The target was the type IV pilus assembly protein PilL from Desulfofervidus auxilii, possibly a single domain of it. Its site comprised several strands and adjoining loops, engaged by a nanobody through CDR2, CDR3 and the framework.

Target sequence: MRKRWLCLTFIGIMLFFLTHTGFTHGHYYFNGKVNAISKGYINVSGKDFYITQDCRVAIHKKVNGAFFENPASLRDIKIGDWVTVKVIGNLVTEILIERYKR

Starting nanobody: QVQLQESGGGLVQAGGSLRLSCAASGQTSSVDSYGWFRQAPGKEREFVALIFNRSGRTYYADSVQGRFTISRDNAETTVYLQMNSLKPEDTAVYYCAAFGRSPYGSGGSYDYWGQGTQVTVSS

Predicted starting complex, target first:
């Protein structure tokens, strides 16, 4: 039912609490613009992260009013993309390319 | 839906070794990775190690790199943390965690946690 909206709201709330408390979860989501990407590293809105080799990449699209998550790869990420990354420590384990925001 | 039980904590002298175990039960086929975290008194819980189930690839915090090893047994039901060259600053409650893949269309996932096991390293 409101899957994608819950994700966006949850990520926003989680990021706020993690910056204030920072200790109750093993992972957090960080949302921002890709400023740089290279082998094993990504900069999202000024923050550097290590990309794990097992990192899952997907594209969130809007088709006929519905949101879909399609498989993707690191090569699909472009400078300027809006992304949501799942972070454990300083490790990125998932990257969601948000193509419905542009 | 996944339950985790840590064991193997205790008191050990600096320079010593200890092996922690984490028994996983329930819907473990949904778990993408397992991790170890630790929390010292008055400090935030911190990442220690991560292992991905499918690839077996491991990652470590800088503070434990080269001293700690995360692994899994052949049955894929127990996760281990081998801790060598222990230091007093390794004193903490150690937690096992299990991480699922984000569900299609939700963008979120759930973490599962054990209750923790105390490790105390005396000088």
């Amino acid at each position: 039912m409101r899957k994608r909206w819950l994700c966006l709201t949850f990520i926003g709330i989680m990021l706020f609490f993690l910056t204030h408390t920072g200790f109750t979860h093993g992972h957090y989501y960080f949302n921002g613009k890709v400023n740089a990407i290279s082998k094993g590293y990504i900069n999202v809105s000024g923050k550097d992260f290590y990309i794990t080799q097992d990192c899952r990449v997907a594209i969130h699209k809007k088709v006929n009013g519905a949101f879909f998550e399609n498989p993707a790869s690191l090569r699909d990420i472009k400078i300027g993309d809006w992304v949501t990354v799942k972070v454990i420590g300083n490790l990125v384990t998932e990257i969601l390319i948000e193509r419905y925001k542009r | 839906q996944v339950q985790l039980q840590e064991s193997g904590g205790g008191l050990v002298q600096a320079g010593g070794s200890l092996r922690l175990s984490c028994a996983a039960s329930g819907q473990t086929s949904s778990v993408d990775s397992y991790g170890w975290f630790r929390q010292a008194p008055g400090k935030e819980r911190e990442f220690v190690a991560l292992i991905f189930n499918r690839s077996g690839r491991t990652y470590y915090a800088d503070s434990v790199q080269g001293r700690f090893t995360i692994s899994r047994d052949n049955a894929e039901t127990t996760v281990y943390l081998q801790m060598n060259s222990l230091k007093p600053e390794d004193t903490a409650v150690y937690y096992c965690a299990a991480f699922g893949r984000s569900p299609y269309g939700s963008g979120g996932s759930y973490d599962y946690w054990g209750q923790g096991t105390q490790v105390t390293v005396s000088s």

All structures and effects on binding were computed, not measured in a laboratory. Numbering is sequential along each chain rather than by an antibody scheme, and every substitution was in the binder.

Round 1 combined F52D and G107L. Phe52 had rested against target Thr52, Asp54 and Thr93, and the Gly107 backbone had hydrogen-bonded to target Tyr29. The predicted result was a large loss of binding, with no reliable pose. A carboxylate beside target Asp54 may have been repelled.

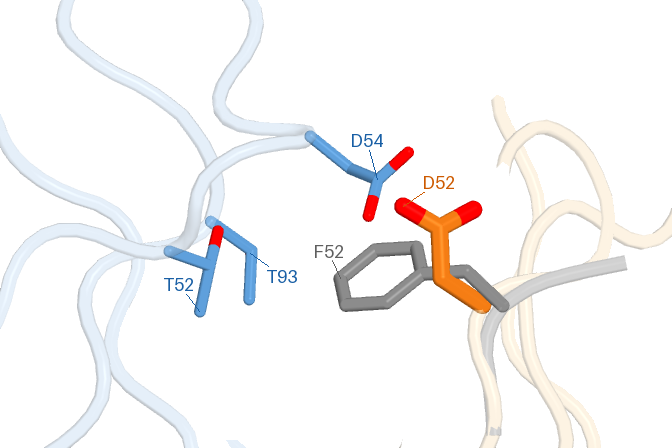
F52D is shown beside target Thr52, Asp54 and Thr93, with the old side chain gray, the new one orange and target residues blue. In every panel, a dashed line is a polar contact in that particular model; the text follows the consensus of the predictions, so the two can differ.

Round 2 paired R57H with F99S. Arg57 had hydrogen-bonded to target Gln53 and formed a salt bridge with Asp54, while Phe99 had covered target Gly26 and Ile88. The modelled binder held the target far less firmly and could not be placed with confidence. Serine probably left that nonpolar patch uncovered.

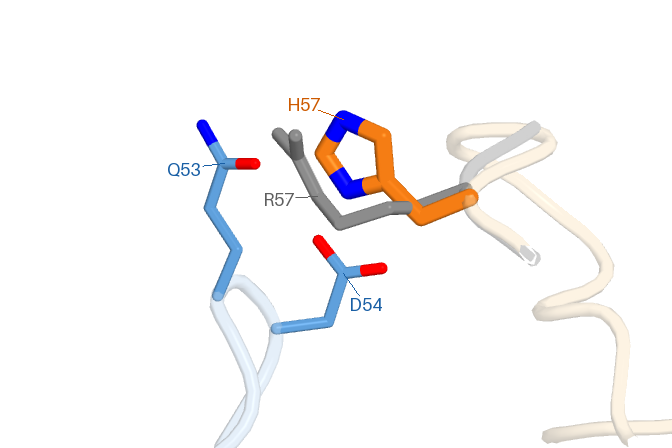
R57H is shown with target Gln53 and Asp54.

Round 3 tested F52L, beside target Thr52, Asp54 and Thr93, with G108L, where glycine had grazed target Tyr29. Predicted affinity decreased relative to the starting design. In a shifted pose, Leu52 met target Gln53, Leu108 found no stable partner, and binder Arg57 lost its hydrogen bond, suggesting a poorer CDR2 fit.

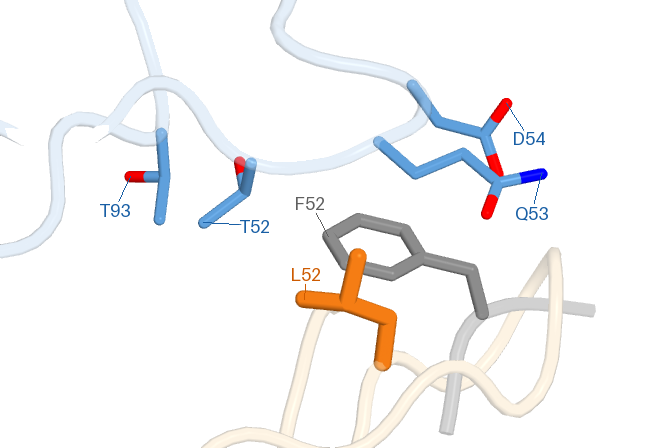
F52L is shown with target Thr52, Gln53, Asp54 and Thr93.

Round 4 introduced R57N and P103I. Arg57 had engaged target Gln53 and Asp54, whereas Pro103 had only brushed target Glu69. Computed affinity improved, and this variant became the current lead. Asn57 hydrogen-bonded to target Asp54, and Ile103 lay against target Arg56, Val57, Ala58 and Glu94, bonding to Glu94 through its backbone. The pose moved, and binder Asp32 gained a salt bridge with target Arg56. Replacing proline frees a backbone NH, which plausibly helped alongside the added packing.

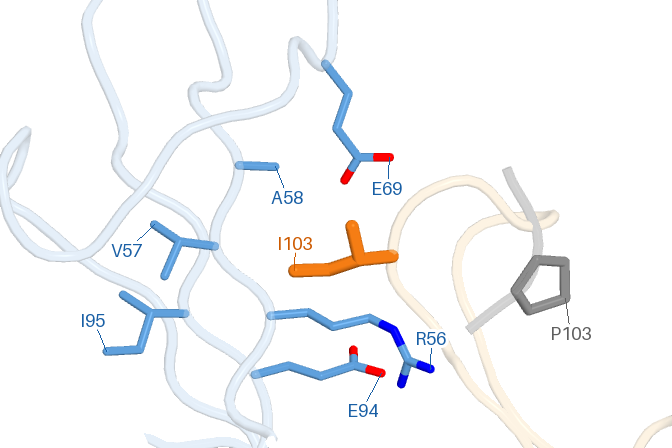
P103I is shown with target Arg56, Val57, Ala58, Glu69 and Glu94.

Round 5 applied I103T to that newly packed residue, together with D111G. Asp111 had hydrogen-bonded to target His27 and the Gly26 backbone. Given these substitutions, the model expected greatly diminished binding. The binder shifted, Thr103 scarcely reached target Glu69, and Gly111 made no lasting contact, apparently releasing two CDR3 anchors.

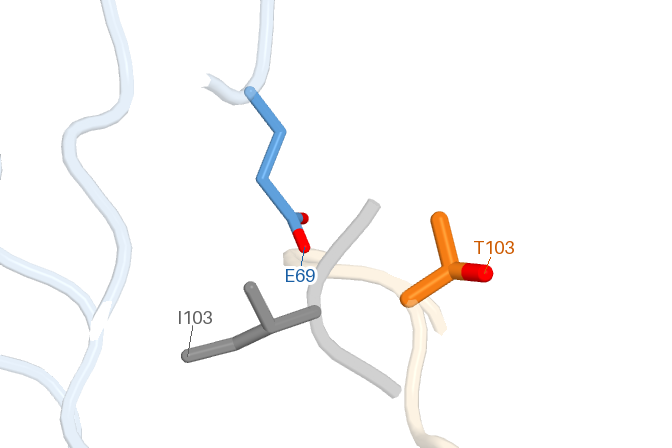
I103T is shown with target Glu69.

Round 6 combined S55D and Y110D. Ser55 had hydrogen-bonded to target Asp54, and Tyr110 had skimmed target Thr21. With both applied, predicted binding was sharply reduced, and no dependable pose emerged. Repulsion between binder Asp55 and target Asp54 was a likely contributor.

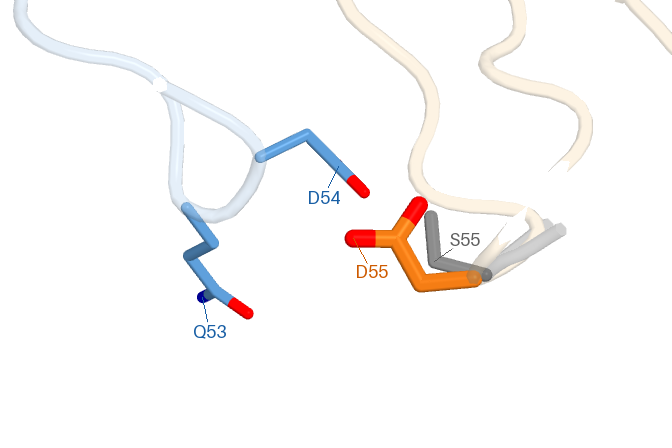
S55D is shown with target Gln53 and Asp54.

Round 7 paired the reversion N57R with I103F. Asn57 had bonded to target Asp54, and Ile103 had contacted target Arg56 through Ala58 and Glu94. The predicted result was essentially no change in binding, so the current lead stayed. Arg57 recovered its salt bridge, and Phe103 reached a target patch including Tyr29, Thr84 and Leu96 while keeping the backbone bond. Position 103 seemed to accept either large hydrophobic residue.

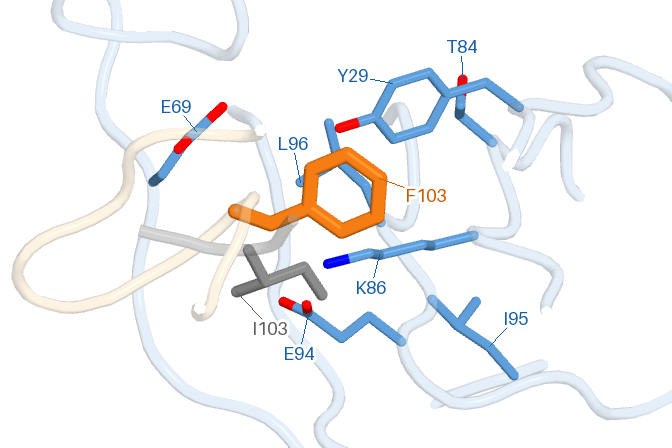
I103F is shown with target Tyr29, Thr84, Lys86, Glu94 and Leu96.

Round 8 tested L50M and Y110F. Leu50 had leaned on target Ile88, and Tyr110 had made marginal contact with target Thr21. The modelled binder held the target less firmly. Met50 still met Ile88, and Phe110 grazed target His27. The contacts did not clearly explain the decline.

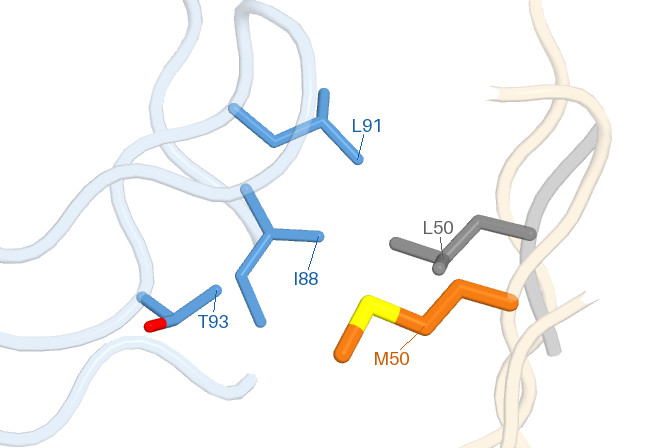
L50M is shown with target Ile88, Leu91 and Thr93.

Round 9 introduced D32T and D111E. Asp32 had paired with target Arg56, and Asp111 with target Gly26 and His27. Predicted affinity fell below that of the current lead. Glu111 kept those hydrogen bonds, but the salt bridge disappeared, the pose shifted, and binder Ile103 left target Arg56 through Ala58. Losing the charge pair may have loosened that region.

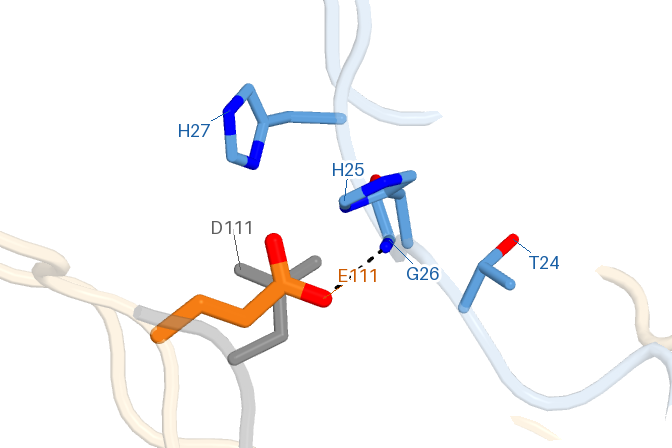
D111E is shown with target Thr24, His25, Gly26 and His27.

Round 10 combined S102R and Y104F. Ser102 had hydrogen-bonded to target Tyr29, Lys86 and Glu94; Tyr104 had bonded to target Val57 and Glu69 and touched Ala58 and Pro71. Computed affinity worsened. Arg102 only brushed target Arg56 and Glu94, Phe104 contacted just target Glu69, and binder Ile103 lost its backbone bond. Arginine was perhaps too bulky to let the loop settle.

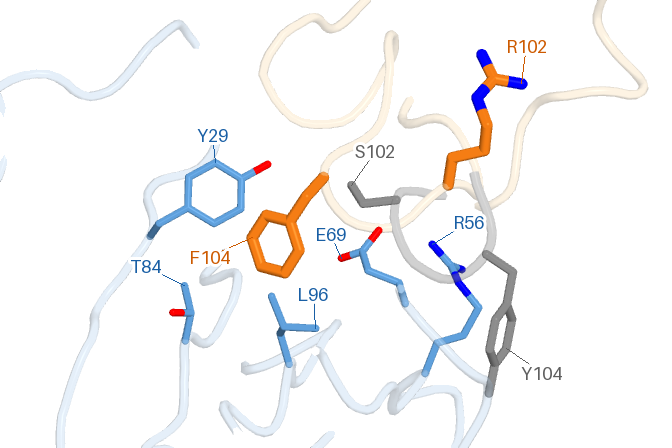
S102R and Y104F are shown with target Tyr29, Arg56, Glu69, Thr84 and Leu96.

Round 11 made L50I and F99W, where both original residues had touched target Ile88, and Phe99 also target Gly26. The model expected diminished binding. Those contacts persisted, and Trp99 gained a hydrogen bond to target His27 while binder Asp111 lost its own. The larger ring may have competed for that histidine.

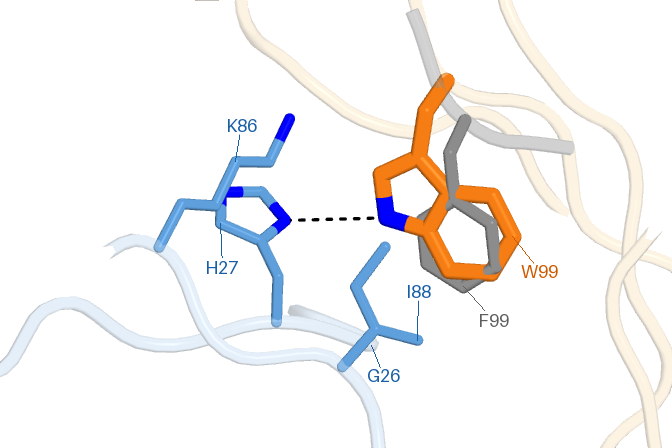
F99W is shown with target Gly26, His27, Lys86 and Ile88.

Round 12 paired F52N with G107M. Phe52 had covered target Thr52, Asp54 and Thr93, while Gly107 by then lacked a stable partner. With both applied, predicted binding was roughly maintained, and neither was kept. Asn52 touched only target Asp54, and Met107 remained free, suggesting that a ring at position 52 was dispensable.

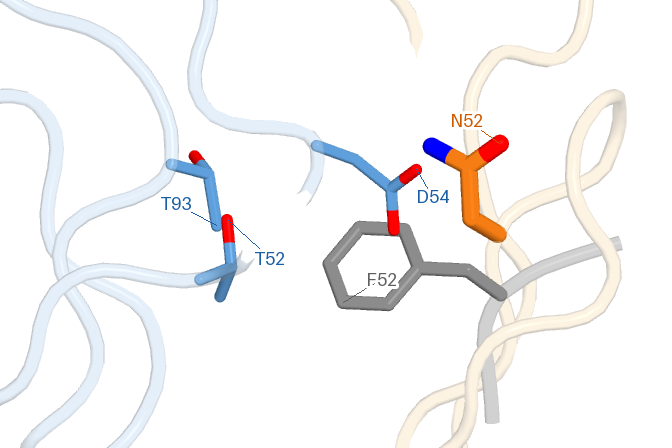
F52N is shown with target Thr52, Asp54 and Thr93.

Round 13 revisited F52L, at the same patch, alongside Y104F, where tyrosine had bonded to the target Val57 backbone. The predicted result was weaker binding. Leu52 no longer reached target Thr93, and binder Asn57 lost its bond to target Asp54. Phe104 stayed packed but lacked the hydroxyl for bonding to Val57. Any of these losses could have contributed.

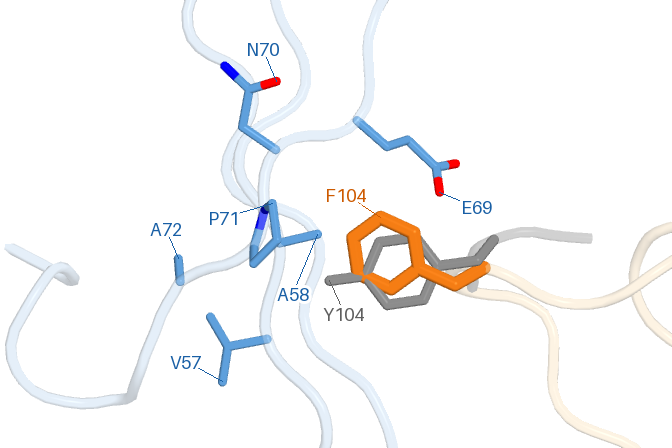
Y104F is shown with target Val57, Ala58, Glu69, Asn70 and Pro71.

Round 14 tested Y59W and S106A. Tyr59 had lain against target Thr52 and Leu91 and bonded to the Gln53 backbone; Ser106 had no persistent contact. The modelled binder held the target more firmly and became the current lead. Trp59 retained the packing, added target Tyr50 and hydrogen-bonded to target Asn90 instead. Ala106 stayed clear of the target, so the broader ring was a plausible cause, though never tested alone.

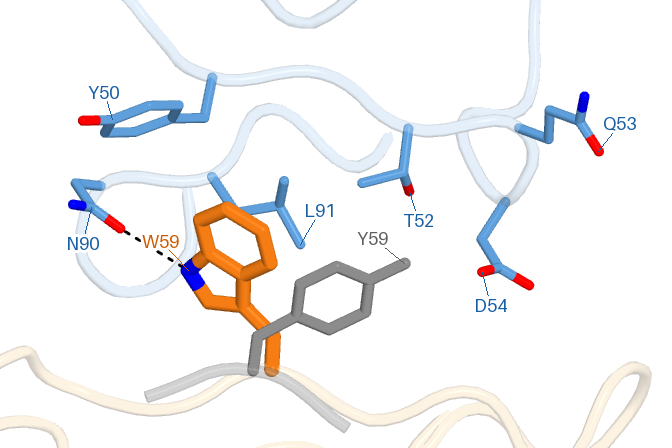
Y59W is shown with target Tyr50, Thr52, Gln53, Asn90 and Leu91.

Round 15 combined L50F and D111N. Leu50 had contacted target Ile88, and Asp111 had bonded to target Gly26 and His27. Predicted affinity dropped far below that of the current lead, leaving the pose uncertain. Crowding at Ile88, loss of the carboxylate, or both could have been responsible.

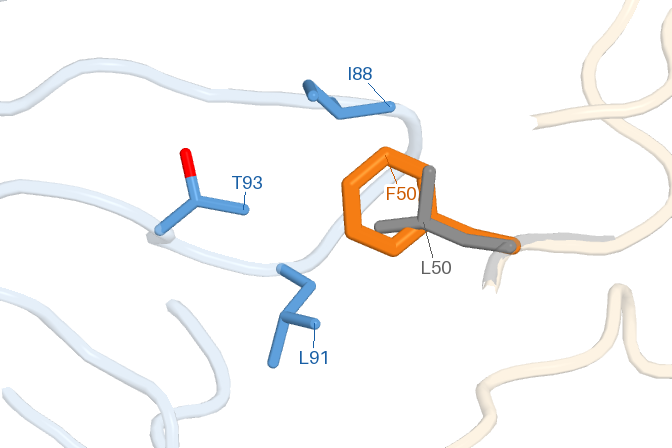
L50F is shown with target Ile88, Leu91 and Thr93.

Round 16 introduced R101G and Y104W. Arg101 had pressed against the likewise positive target Arg56, and Tyr104 had engaged target Arg56 through Ala58, Glu69 and Pro71. Computed affinity improved, and both were kept. The Gly101 backbone hydrogen-bonded to target Arg56, while Trp104 spanned target Arg56 through Ala58, Glu69, Glu94 and Leu96. Binder Ile103 gained target Tyr29, Thr84 and Val85. Relieved repulsion and broader packing probably outweighed the hydrogen bonds lost to target Val57 and Lys86.

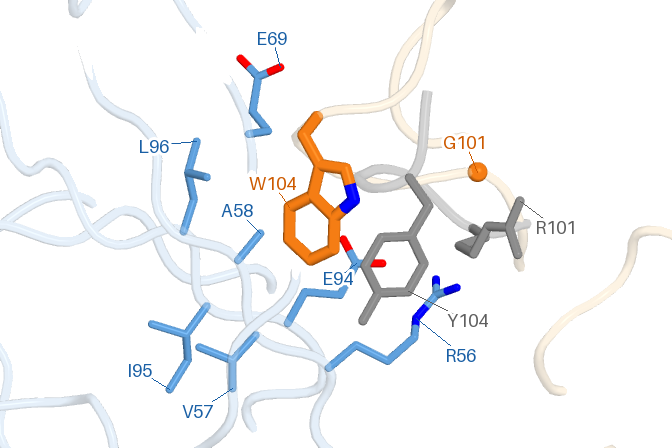
R101G and Y104W are shown with target Arg56, Val57, Ala58, Glu69, Glu94 and Leu96.

The round 16 design was the best overall, carrying R57N, Y59W, R101G, P103I, Y104W and S106A. It was predicted to bind far better than the start, with a confidently modelled interface.

Final sequence: QVQLQESGGGLVQAGGSLRLSCAASGQTSSVDSYGWFRQAPGKEREFVALIFNRSGNTWYADSVQGRFTISRDNAETTVYLQMNSLKPEDTAVYYCAAFGGSIWGAGGSYDYWGQGTQVTVSS

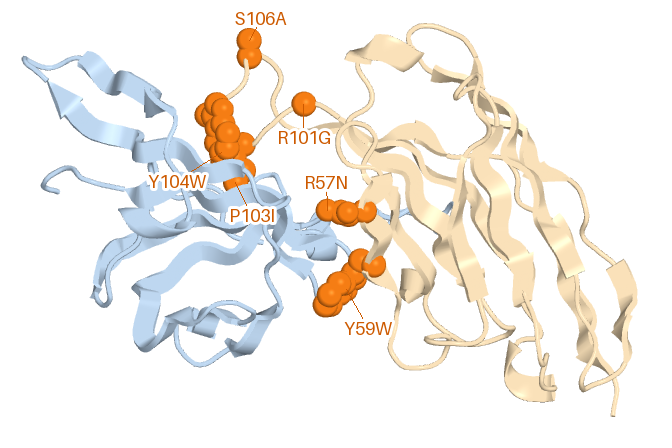
The final complex is shown with the target pale blue, the binder pale orange and the substituted side chains as orange spheres.

The predictions favored large hydrophobic side chains at binder positions 103 and 104, over the target strands around Glu94 and Leu96, and tryptophan at 59, against target Tyr50 and Leu91. They also favored retaining Leu50 and Phe99 on target Ile88, Asp111 at the target His25 to His27 loop, and Asp32 opposite target Arg56. Neutral hydrogen-bonding residues at binder 55 and 57 suited target Asp54, and glycine at 101 suited target Arg56.

The predictions argued against acidic residues at binder 52 or 55, leucine at 52, arginine at 101 or 102, threonine at 103 and phenylalanine at 104. Because substitutions came in pairs, each single-position preference remained an inference.